Side-chain changes in a minibinder against a bacterial OGFr domain protein

The target is an opioid growth factor receptor (OGFr) conserved domain-containing protein from Pasteurellaceae.

Target sequence: MNQHPIIEFYQGKRKTSQFNLSLEETWNLEKIILNQGYFWIAWLFPVEKPSKWNNLAPAFQPQDTAFFRNDPNIQEKFFTTFKHIIGYWGLYLENGELKISEEVKNRHYWIRDIGHEDKKISRIIVSLNLCGQPELAKQLQHIAIQLGMEKGTPKPETVEIWKRLLDE

Starting binder sequence: MTKKEFLKKYADKMDGIDKEYSGTDPKAPPMSKEEYQKKPDEAAKELLKVLESGDSKELKELAATFKKVLEAHAQ

Co-folded model of the target and the binder:
């Protein structure tokens, strides 16, 4: 039985369709690539709901999600991926707790009303919750809401979307 | 120019675009949000030219990847 392409990618069995990158190579992507590109969000943070990014990597079916969520080697890789990627927005983990760097407090463009960074953050929150890291999803959600309210950007409508992302 | 210097130049340009859009009244920005959303793409194309003029292997590798990303983004 063929595994889902994103599962194979997390297992080291294939590279991304765009730019032919291994998982480890994505951990070292430059900020300008993360900002201007979208291929990495689809490969690194799978979801079940179809999106505009489906051409970049296919969505999970429930059996793919279950496999991904329950494989401890994949979960270690997913956690490591999160640690690298969240650094792009100036966040870091300390003793399992997500923290805000001074860079974010002084300036960081992901908290703005323009661009697609708010949608990338939303995708990551949903993917973390779905795919085996629900505590990290809640922490990222809370920090995004906190910063949005404190900075006044993104606009209130975006913050309301974030508040509801993990509603059961 | 070093890669670090280029990356700072990129970040500063994007911050400046955001500040220009916000102006002094977020409810009455100087131009439409749609008009403003094109500015990051335009700036990225200008910055690609700067990056392509760099001499180091690091800058050339970044330029090649960034160019491909911008081409895929435009599609």
């Amino acid at each position: 039985m063929n595994q889902h392409p994103i599962i194979e990618f997390y297992q080291g069995k294939r590279k991304t369709s765009q730019f032919n990158l291994s998982l480890e190579e994505t951990w070292n992507l430059e900020k300008i690539i993360l900002n201007q590109g979208y291929f990495w969000i689809a490969w690194l943070f799978p979801v079940e709901k179809p999106s505009k990014w489906n051409n970049l990597a296919p969505a999970f079916q429930p059996q793919d999600t279950a496999f991904f969520r329950n494989d401890p080697n994949i979960q270690e890789k997913f956690f490591t991926t999160f640690k690298h990627i969240i650094g792009y927005w100036g966040l870091y983990l300390e003793n399992g707790e997500l923290k805000i760097s001074e860079e974010v407090k002084n300036r960081h463009y992901w908290i703005r009303d323009i661009g697609h960074e708010d949608k990338k953050i939303s995708r990551i929150i949903v993917s973390l919750n779905l795919c085996g890291q629900p505590e990290l999803a809640k922490q990222l959600q809370h920090i995004a809401i906190q910063l949005g309210m404190e900075k006044g950007t993104p606009k209130p409508e975006t913050v309301e979307i974030w508040k509801r992302l993990l509603d059961e | 120019m070093t890669k670090k210097e280029f990356l700072k130049k990129y970040a500063d340009k994007m911050d400046g675009i955001d500040k220009e859009y916000s102006g002094t009244d977020p409810k009455a920005p100087p131009m439409s949000k749609e008009e403003y959303q094109k500015k990051p793409d335009e700036a990225a194309k200008e910055l690609l030219k700067v990056l392509e003029s760099g001499d180091s292997k690091e800058l050339k590798e970044l330029a090649a990847t960034f160019k491909k990303v911008l081409e895929a983004h435009a599609q």

All structures and binding outcomes here are computed from modelled interfaces, not measured.

For Ile17Arg, the predicted change in binding is a large decrease. Ile17, on binder helix 1, only grazes target Ile114, and the variant has no reliable pose. So slight a contact does not explain the loss.

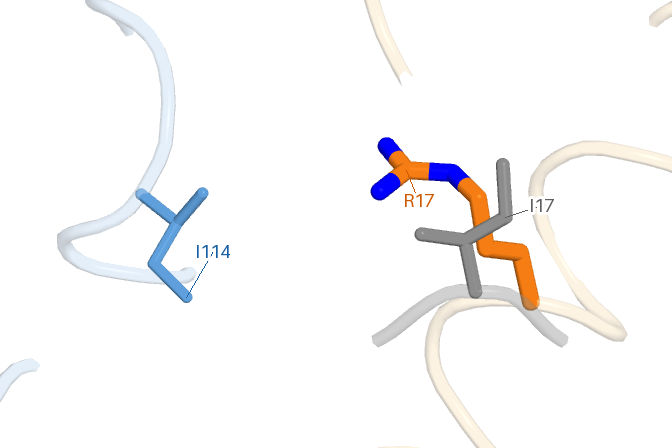
Ile17Arg beside target Ile114, with the old side chain gray, the new one orange and target residues blue. In every panel, a dashed line is a polar contact in that particular model; the description keeps to bonds found in a majority of the models.

The Lys33Glu variant is predicted to bind worse than the parent sequence, the best design so far. Lys33, on binder helix 2, lies near target Lys155. Reversing its charge should relieve repulsion, yet no dependable complex emerges, so this pairing cannot account for the result.

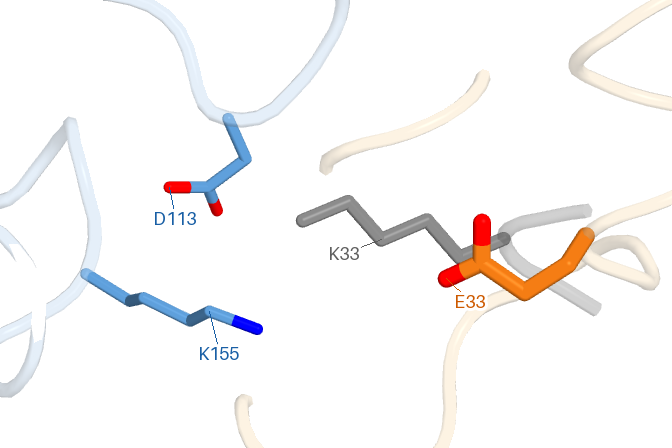
Lys33Glu overlaid on the parent pose, with target Asp113 and Lys155.

The binder bearing Tyr10Phe + His73Ala is predicted to underperform the parent sequence. Binder Tyr10 rests against target Ile32 and Asn35 and hydrogen-bonds to Asn35 and Gln36, while His73, on helix 3, meets target Tyr38. Removing either the hydroxyl or the imidazole could be costly, but the new contacts are uncertain.

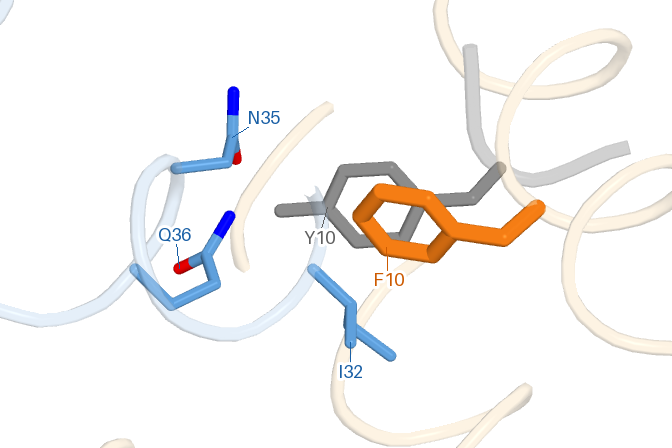
Tyr10Phe with target Ile32, Asn35 and Gln36.

Carrying Phe66Trp, the modelled complex appears less stable. Phe66, on binder helix 3, sits against target Ile32, Ile33 and Gln36. The variant cannot be placed reliably, perhaps because the larger indole does not fit.

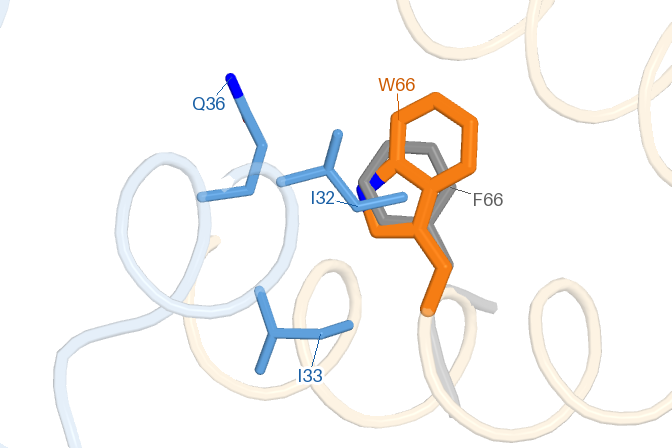
Phe66Trp overlaid on the parent pose, with target Ile32, Ile33 and Gln36.

With Tyr10Phe + Glu58Gln, predicted binding decreases. Binder Glu58, on helix 3, has no consistent target contact, and the variant's pose is uncertain. Both steps that remove the Tyr10 hydroxyl lose ground, suggesting that its hydrogen bonds matter, although neither isolates it.

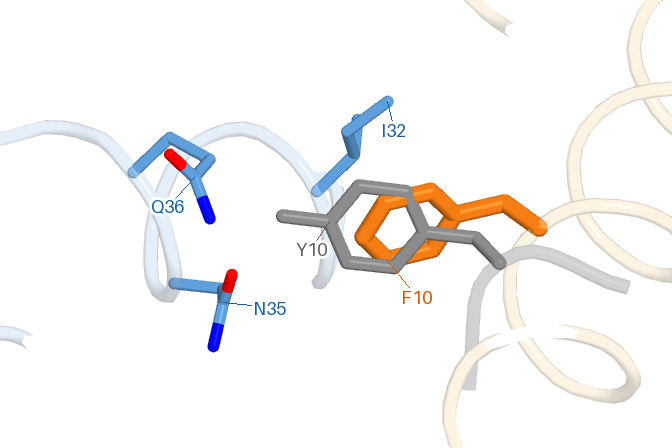
Tyr10Phe beside target Ile32, Asn35 and Gln36.

The Leu51Phe + Leu70Val variant is a worse predicted binder than the parent sequence. Binder Leu51, on helix 2, brushes target Ile32, and binder Leu70, on helix 3, contacts target Gln36. Added bulk or shortened reach could be responsible, and there is no trustworthy pose to distinguish them.

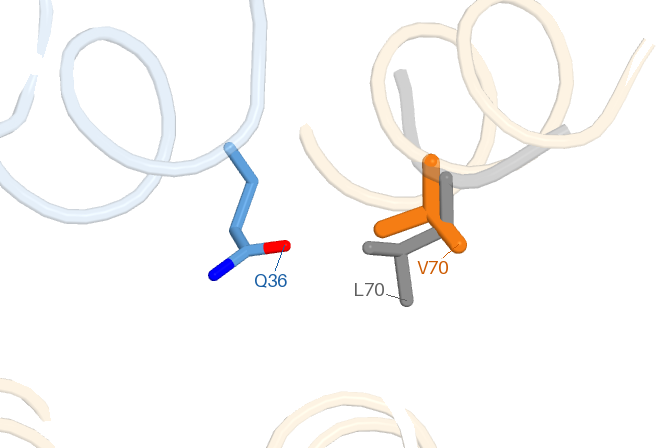
Leu70Val overlaid on the parent pose, with target Gln36.

The binder bearing Leu62Tyr underperforms in the prediction. Leu62, on helix 3, nestles against target Glu30, Ile32 and Ile33. The new arrangement is unresolved, but a rigid ring with a polar tip may suit these isoleucines less than leucine does.

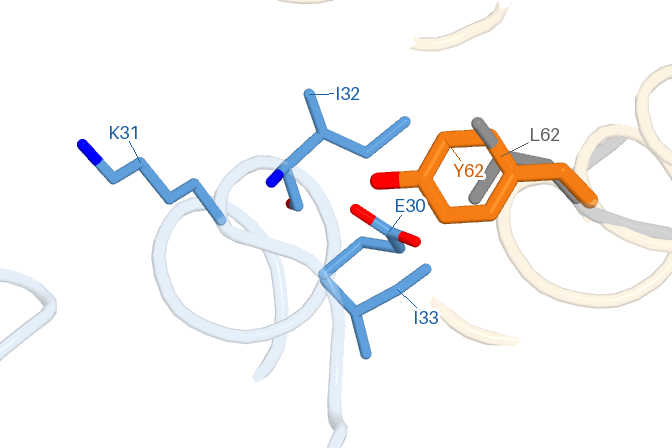
Leu62Tyr overlaid on the parent pose, with target Glu30, Lys31, Ile32 and Ile33.

Carrying Thr65Lys, the modelled complex appears more stable. Thr65, on binder helix 3, touches target Ile33. Lysine keeps that contact, reaches target Phe19 and forms a salt bridge with Glu30, so its long chain and charged tip plausibly both help. The pose shifts, costing binder Tyr10 its hydrogen bond to target Gln36 and binder Asp18 its packing against target Arg112. Thr65Lys enters the parent sequence.

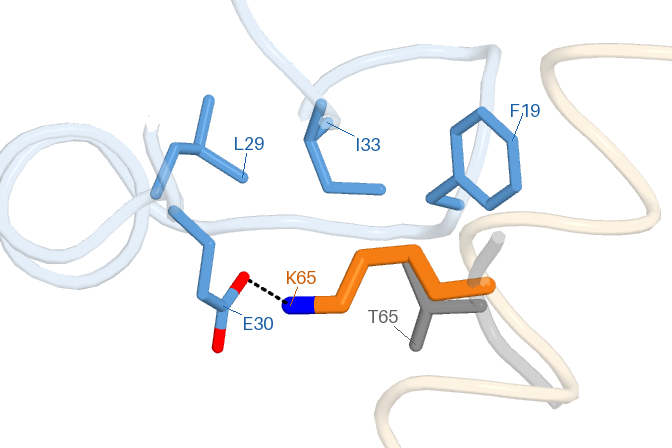
Thr65Lys with target Phe19, Leu29, Glu30 and Ile33.

For Lys3Arg, predicted binding falls relative to this new parent sequence. Either residue, on binder helix 1, lies against target Glu30 and forms a salt bridge with it. Binder Lys65 loses contact with target Phe19, but the contacts offer no clear explanation.

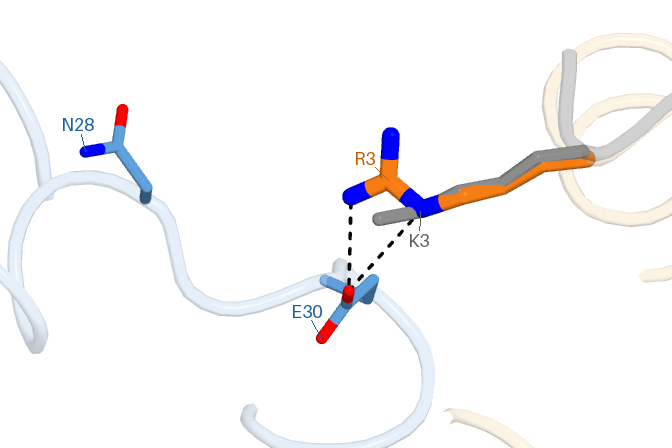
Lys3Arg with target Asn28 and Glu30.

The Asp18Ser variant is predicted to bind about as well as the parent sequence. Asp18, on binder helix 1, touches target Tyr109 and forms a salt bridge with Arg112, whereas serine simply packs against Arg112. Binder Tyr10 regains its bond to target Gln36, while binder Asp15 loses packing against target Arg107. These changes may cancel, and Asp18 stays.

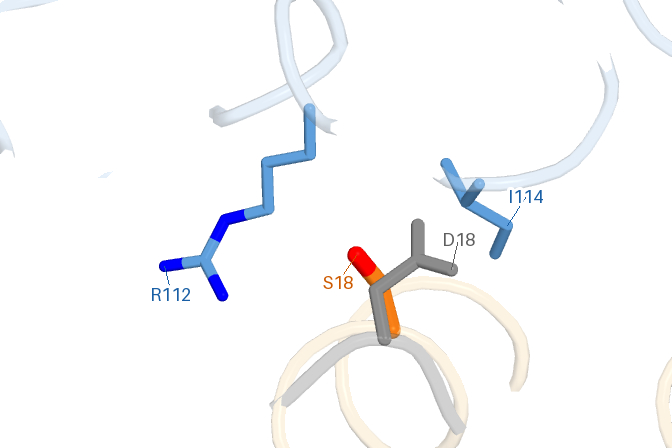
Asp18Ser with target Arg112 and Ile114, the parent binder overlaid on the new pose.

The binder bearing Asp12Glu + Val69Ser is expected to underperform the parent sequence. It adopts a different pose, in which position 12, on helix 1, trades a salt bridge with target Arg107 for contact with Ile32. Position 69, on helix 3, leaves target Phe19, Ile33 and Gln36 to touch Leu56 and hydrogen-bond to Gln18. Losing valine's nonpolar packing is a plausible cause, though either mutation could contribute.

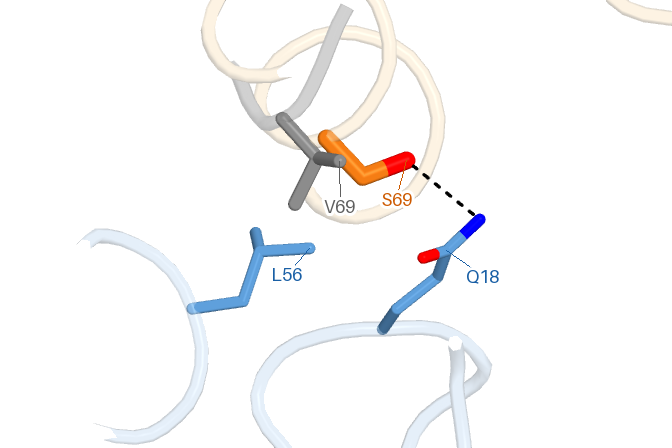
Val69Ser with target Gln18 and Leu56, the parent binder overlaid on the new pose.

Carrying Leu51Tyr, the modelled complex appears far less stable. Binder Leu51 now has no persistent target contact, and the variant finds no convincing pose. Both variants with a ring here fare poorly, possibly because it disturbs packing among the binder's own helices.

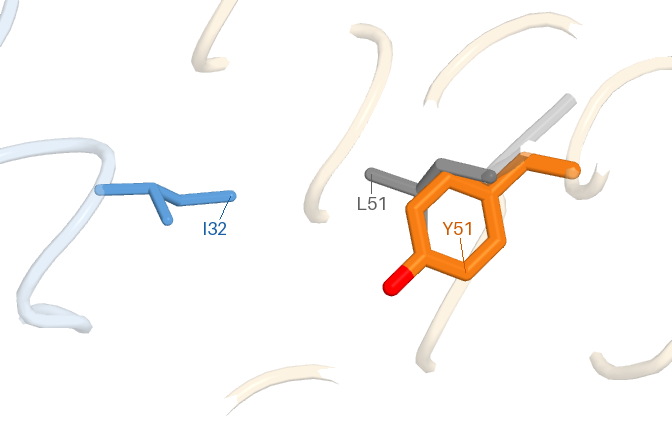
Leu51Tyr overlaid on the parent pose, with target Ile32.

For Lys3Tyr, the predicted change in binding is a large increase. Tyrosine gives up the salt bridge with target Glu30 but still lies against it, and hydrogen-bonds to the backbone of target Lys31. Since arginine kept the charge and fared worse, a ring that can hydrogen-bond seems more useful here than a positive charge. Binder Leu7 gains contact with target Lys31, and binder Tyr10 recovers its bond to target Gln36. Binder Asp18 exchanges its salt bridge with target Arg112 for packing, while binder Asp15 and Lys65 lose packing against target Arg107 and Phe19, respectively. Lys3Tyr is carried forward.

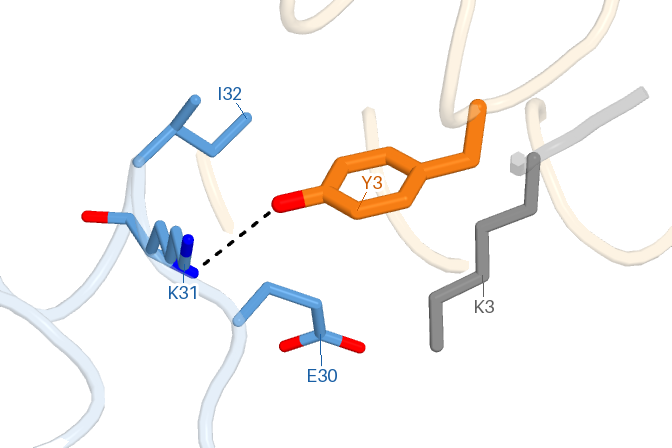
Lys3Tyr with target Glu30, Lys31 and Ile32.

The Ser22Thr variant is predicted to bind worse than the updated parent sequence. Ser22, on binder helix 1, skims target Asp113, whereas threonine contacts target Thr153. Binder Asp18 loses hydrogen bonds to the backbone of target Asp113 and Ile114, and binder Pro40 loses contact with Ile114. The extra methyl group may nudge the binder off this loop.

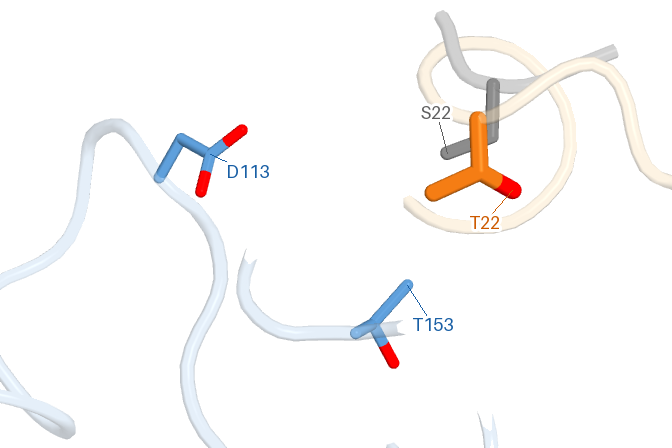
Ser22Thr with target Asp113 and Thr153.

The binder bearing Asp15Glu + Phe66Tyr falls far short of the parent sequence in the prediction. Binder Asp15, on helix 1, forms a salt bridge with target Arg112, and binder Phe66 covers target Ile32, Ile33 and Gln36. A longer acid might misalign the bridge, or a hydroxyl might be buried against the isoleucines. Without a credible pose, both remain conjecture.

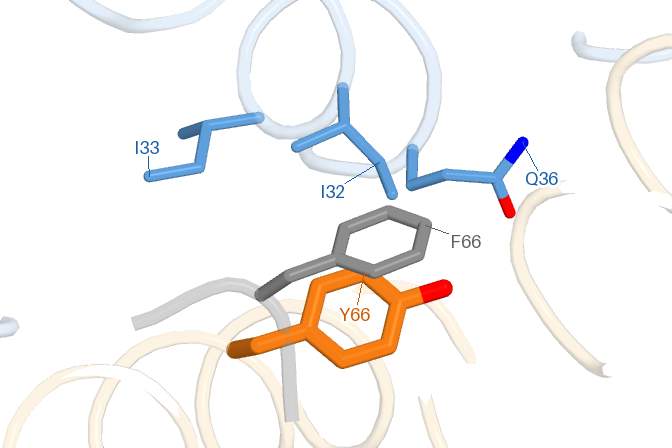
Phe66Tyr with target Ile32, Ile33 and Gln36.

Carrying Leu7Tyr + His73Gln, the modelled complex appears more stable. On binder helix 1, Tyr7 spans target Lys31 and Ile32, where leucine reached only Lys31. Binder Gln73 keeps histidine's contact with target Tyr38 and adds hydrogen bonds to the backbone of Gln36 and Tyr38. Elsewhere, binder Tyr3 gains contact with target Ile32 as binder Leu62 loses it, binder Lys33 meets target Ile114, and binder Asp41 hydrogen-bonds to target Gln36. Broader packing and new hydrogen bonds may both help, but neither mutation can be credited alone. Both join the parent sequence.

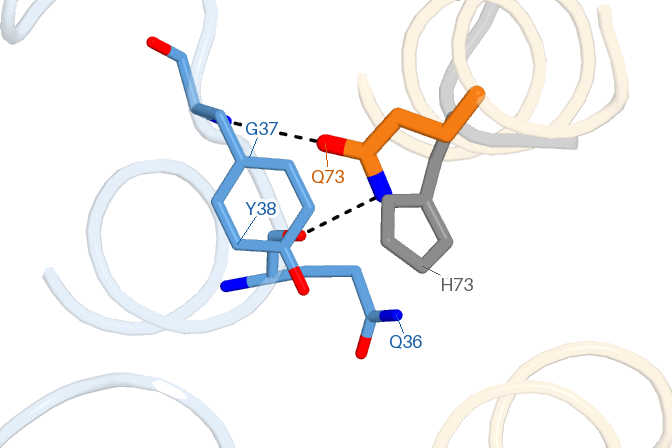
His73Gln with target Gln36, Gly37 and Tyr38.

With Ile17His, predicted binding drops sharply. Histidine loses isoleucine's glancing contact with target Ile114. Binder Phe6 leaves target Ile32, although binder Tyr3 gains a bond to its backbone. Binder Asp18 loses both its hydrogen bond to the backbone of target Asp113 and its proximity to that like charge. Since arginine also fares badly, a nonpolar residue at position 17 may support the binder's own shape.

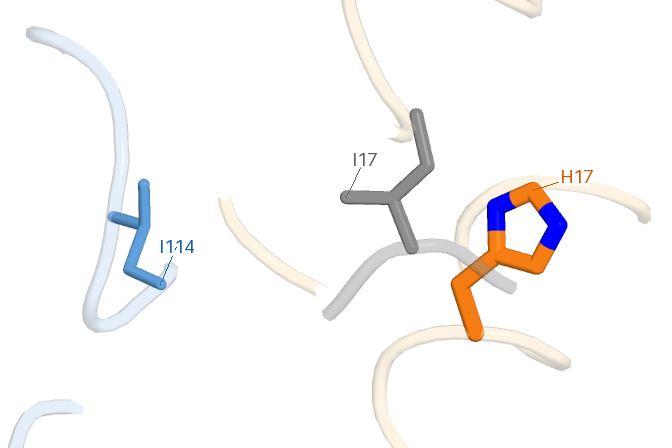
Ile17His with target Ile114.

The best design overall carries Lys3Tyr + Leu7Tyr + Thr65Lys + His73Gln and is predicted to bind far better than the start, with a confidently modelled interface.

Final binder sequence: MTYKEFYKKYADKMDGIDKEYSGTDPKAPPMSKEEYQKKPDEAAKELLKVLESGDSKELKELAAKFKKVLEAQAQ

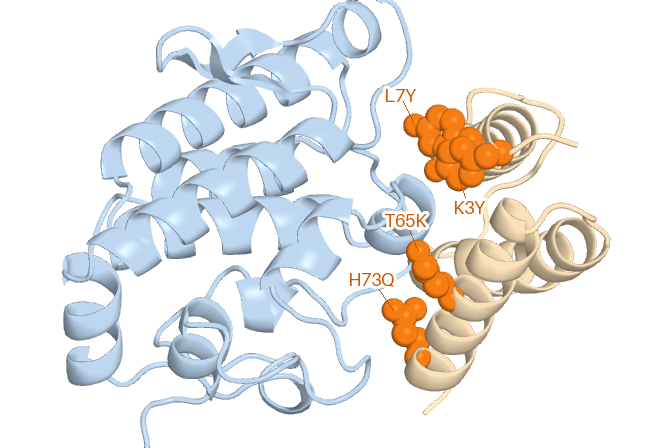
The whole final complex, with the target pale blue, the binder pale orange and side chains that differ from the start as orange spheres.

The predictions favor a binder that covers target Ile32 and Ile33 and places polar groups around them. On binder helix 1, this means tyrosines at positions 3, 7 and 10, with Tyr10 hydrogen-bonding to target Asn35 and Gln36. On helix 3, it means nonpolar Leu62, Phe66 and Val69, a lysine at 65 to pair with target Glu30, and a glutamine at 73, tested only alongside Tyr7, to reach the target backbone. The target loop from Arg112 to Gly115 provides another foothold, where binder Asp15 supplies a salt bridge, Asp18 and Gln37 bond to the backbone, and Tyr21, Tyr36 and Pro40 help surround target Ile114.

The predictions disfavor arginine or histidine at binder position 17, glutamate at 33, threonine at 22, arginine at 3, and bulkier aromatic replacements at 51, 62 and 66. They also counsel care with nonpolar residues that hardly meet the target, since changes at binder Ile17 and Leu51 bring some of the largest predicted losses.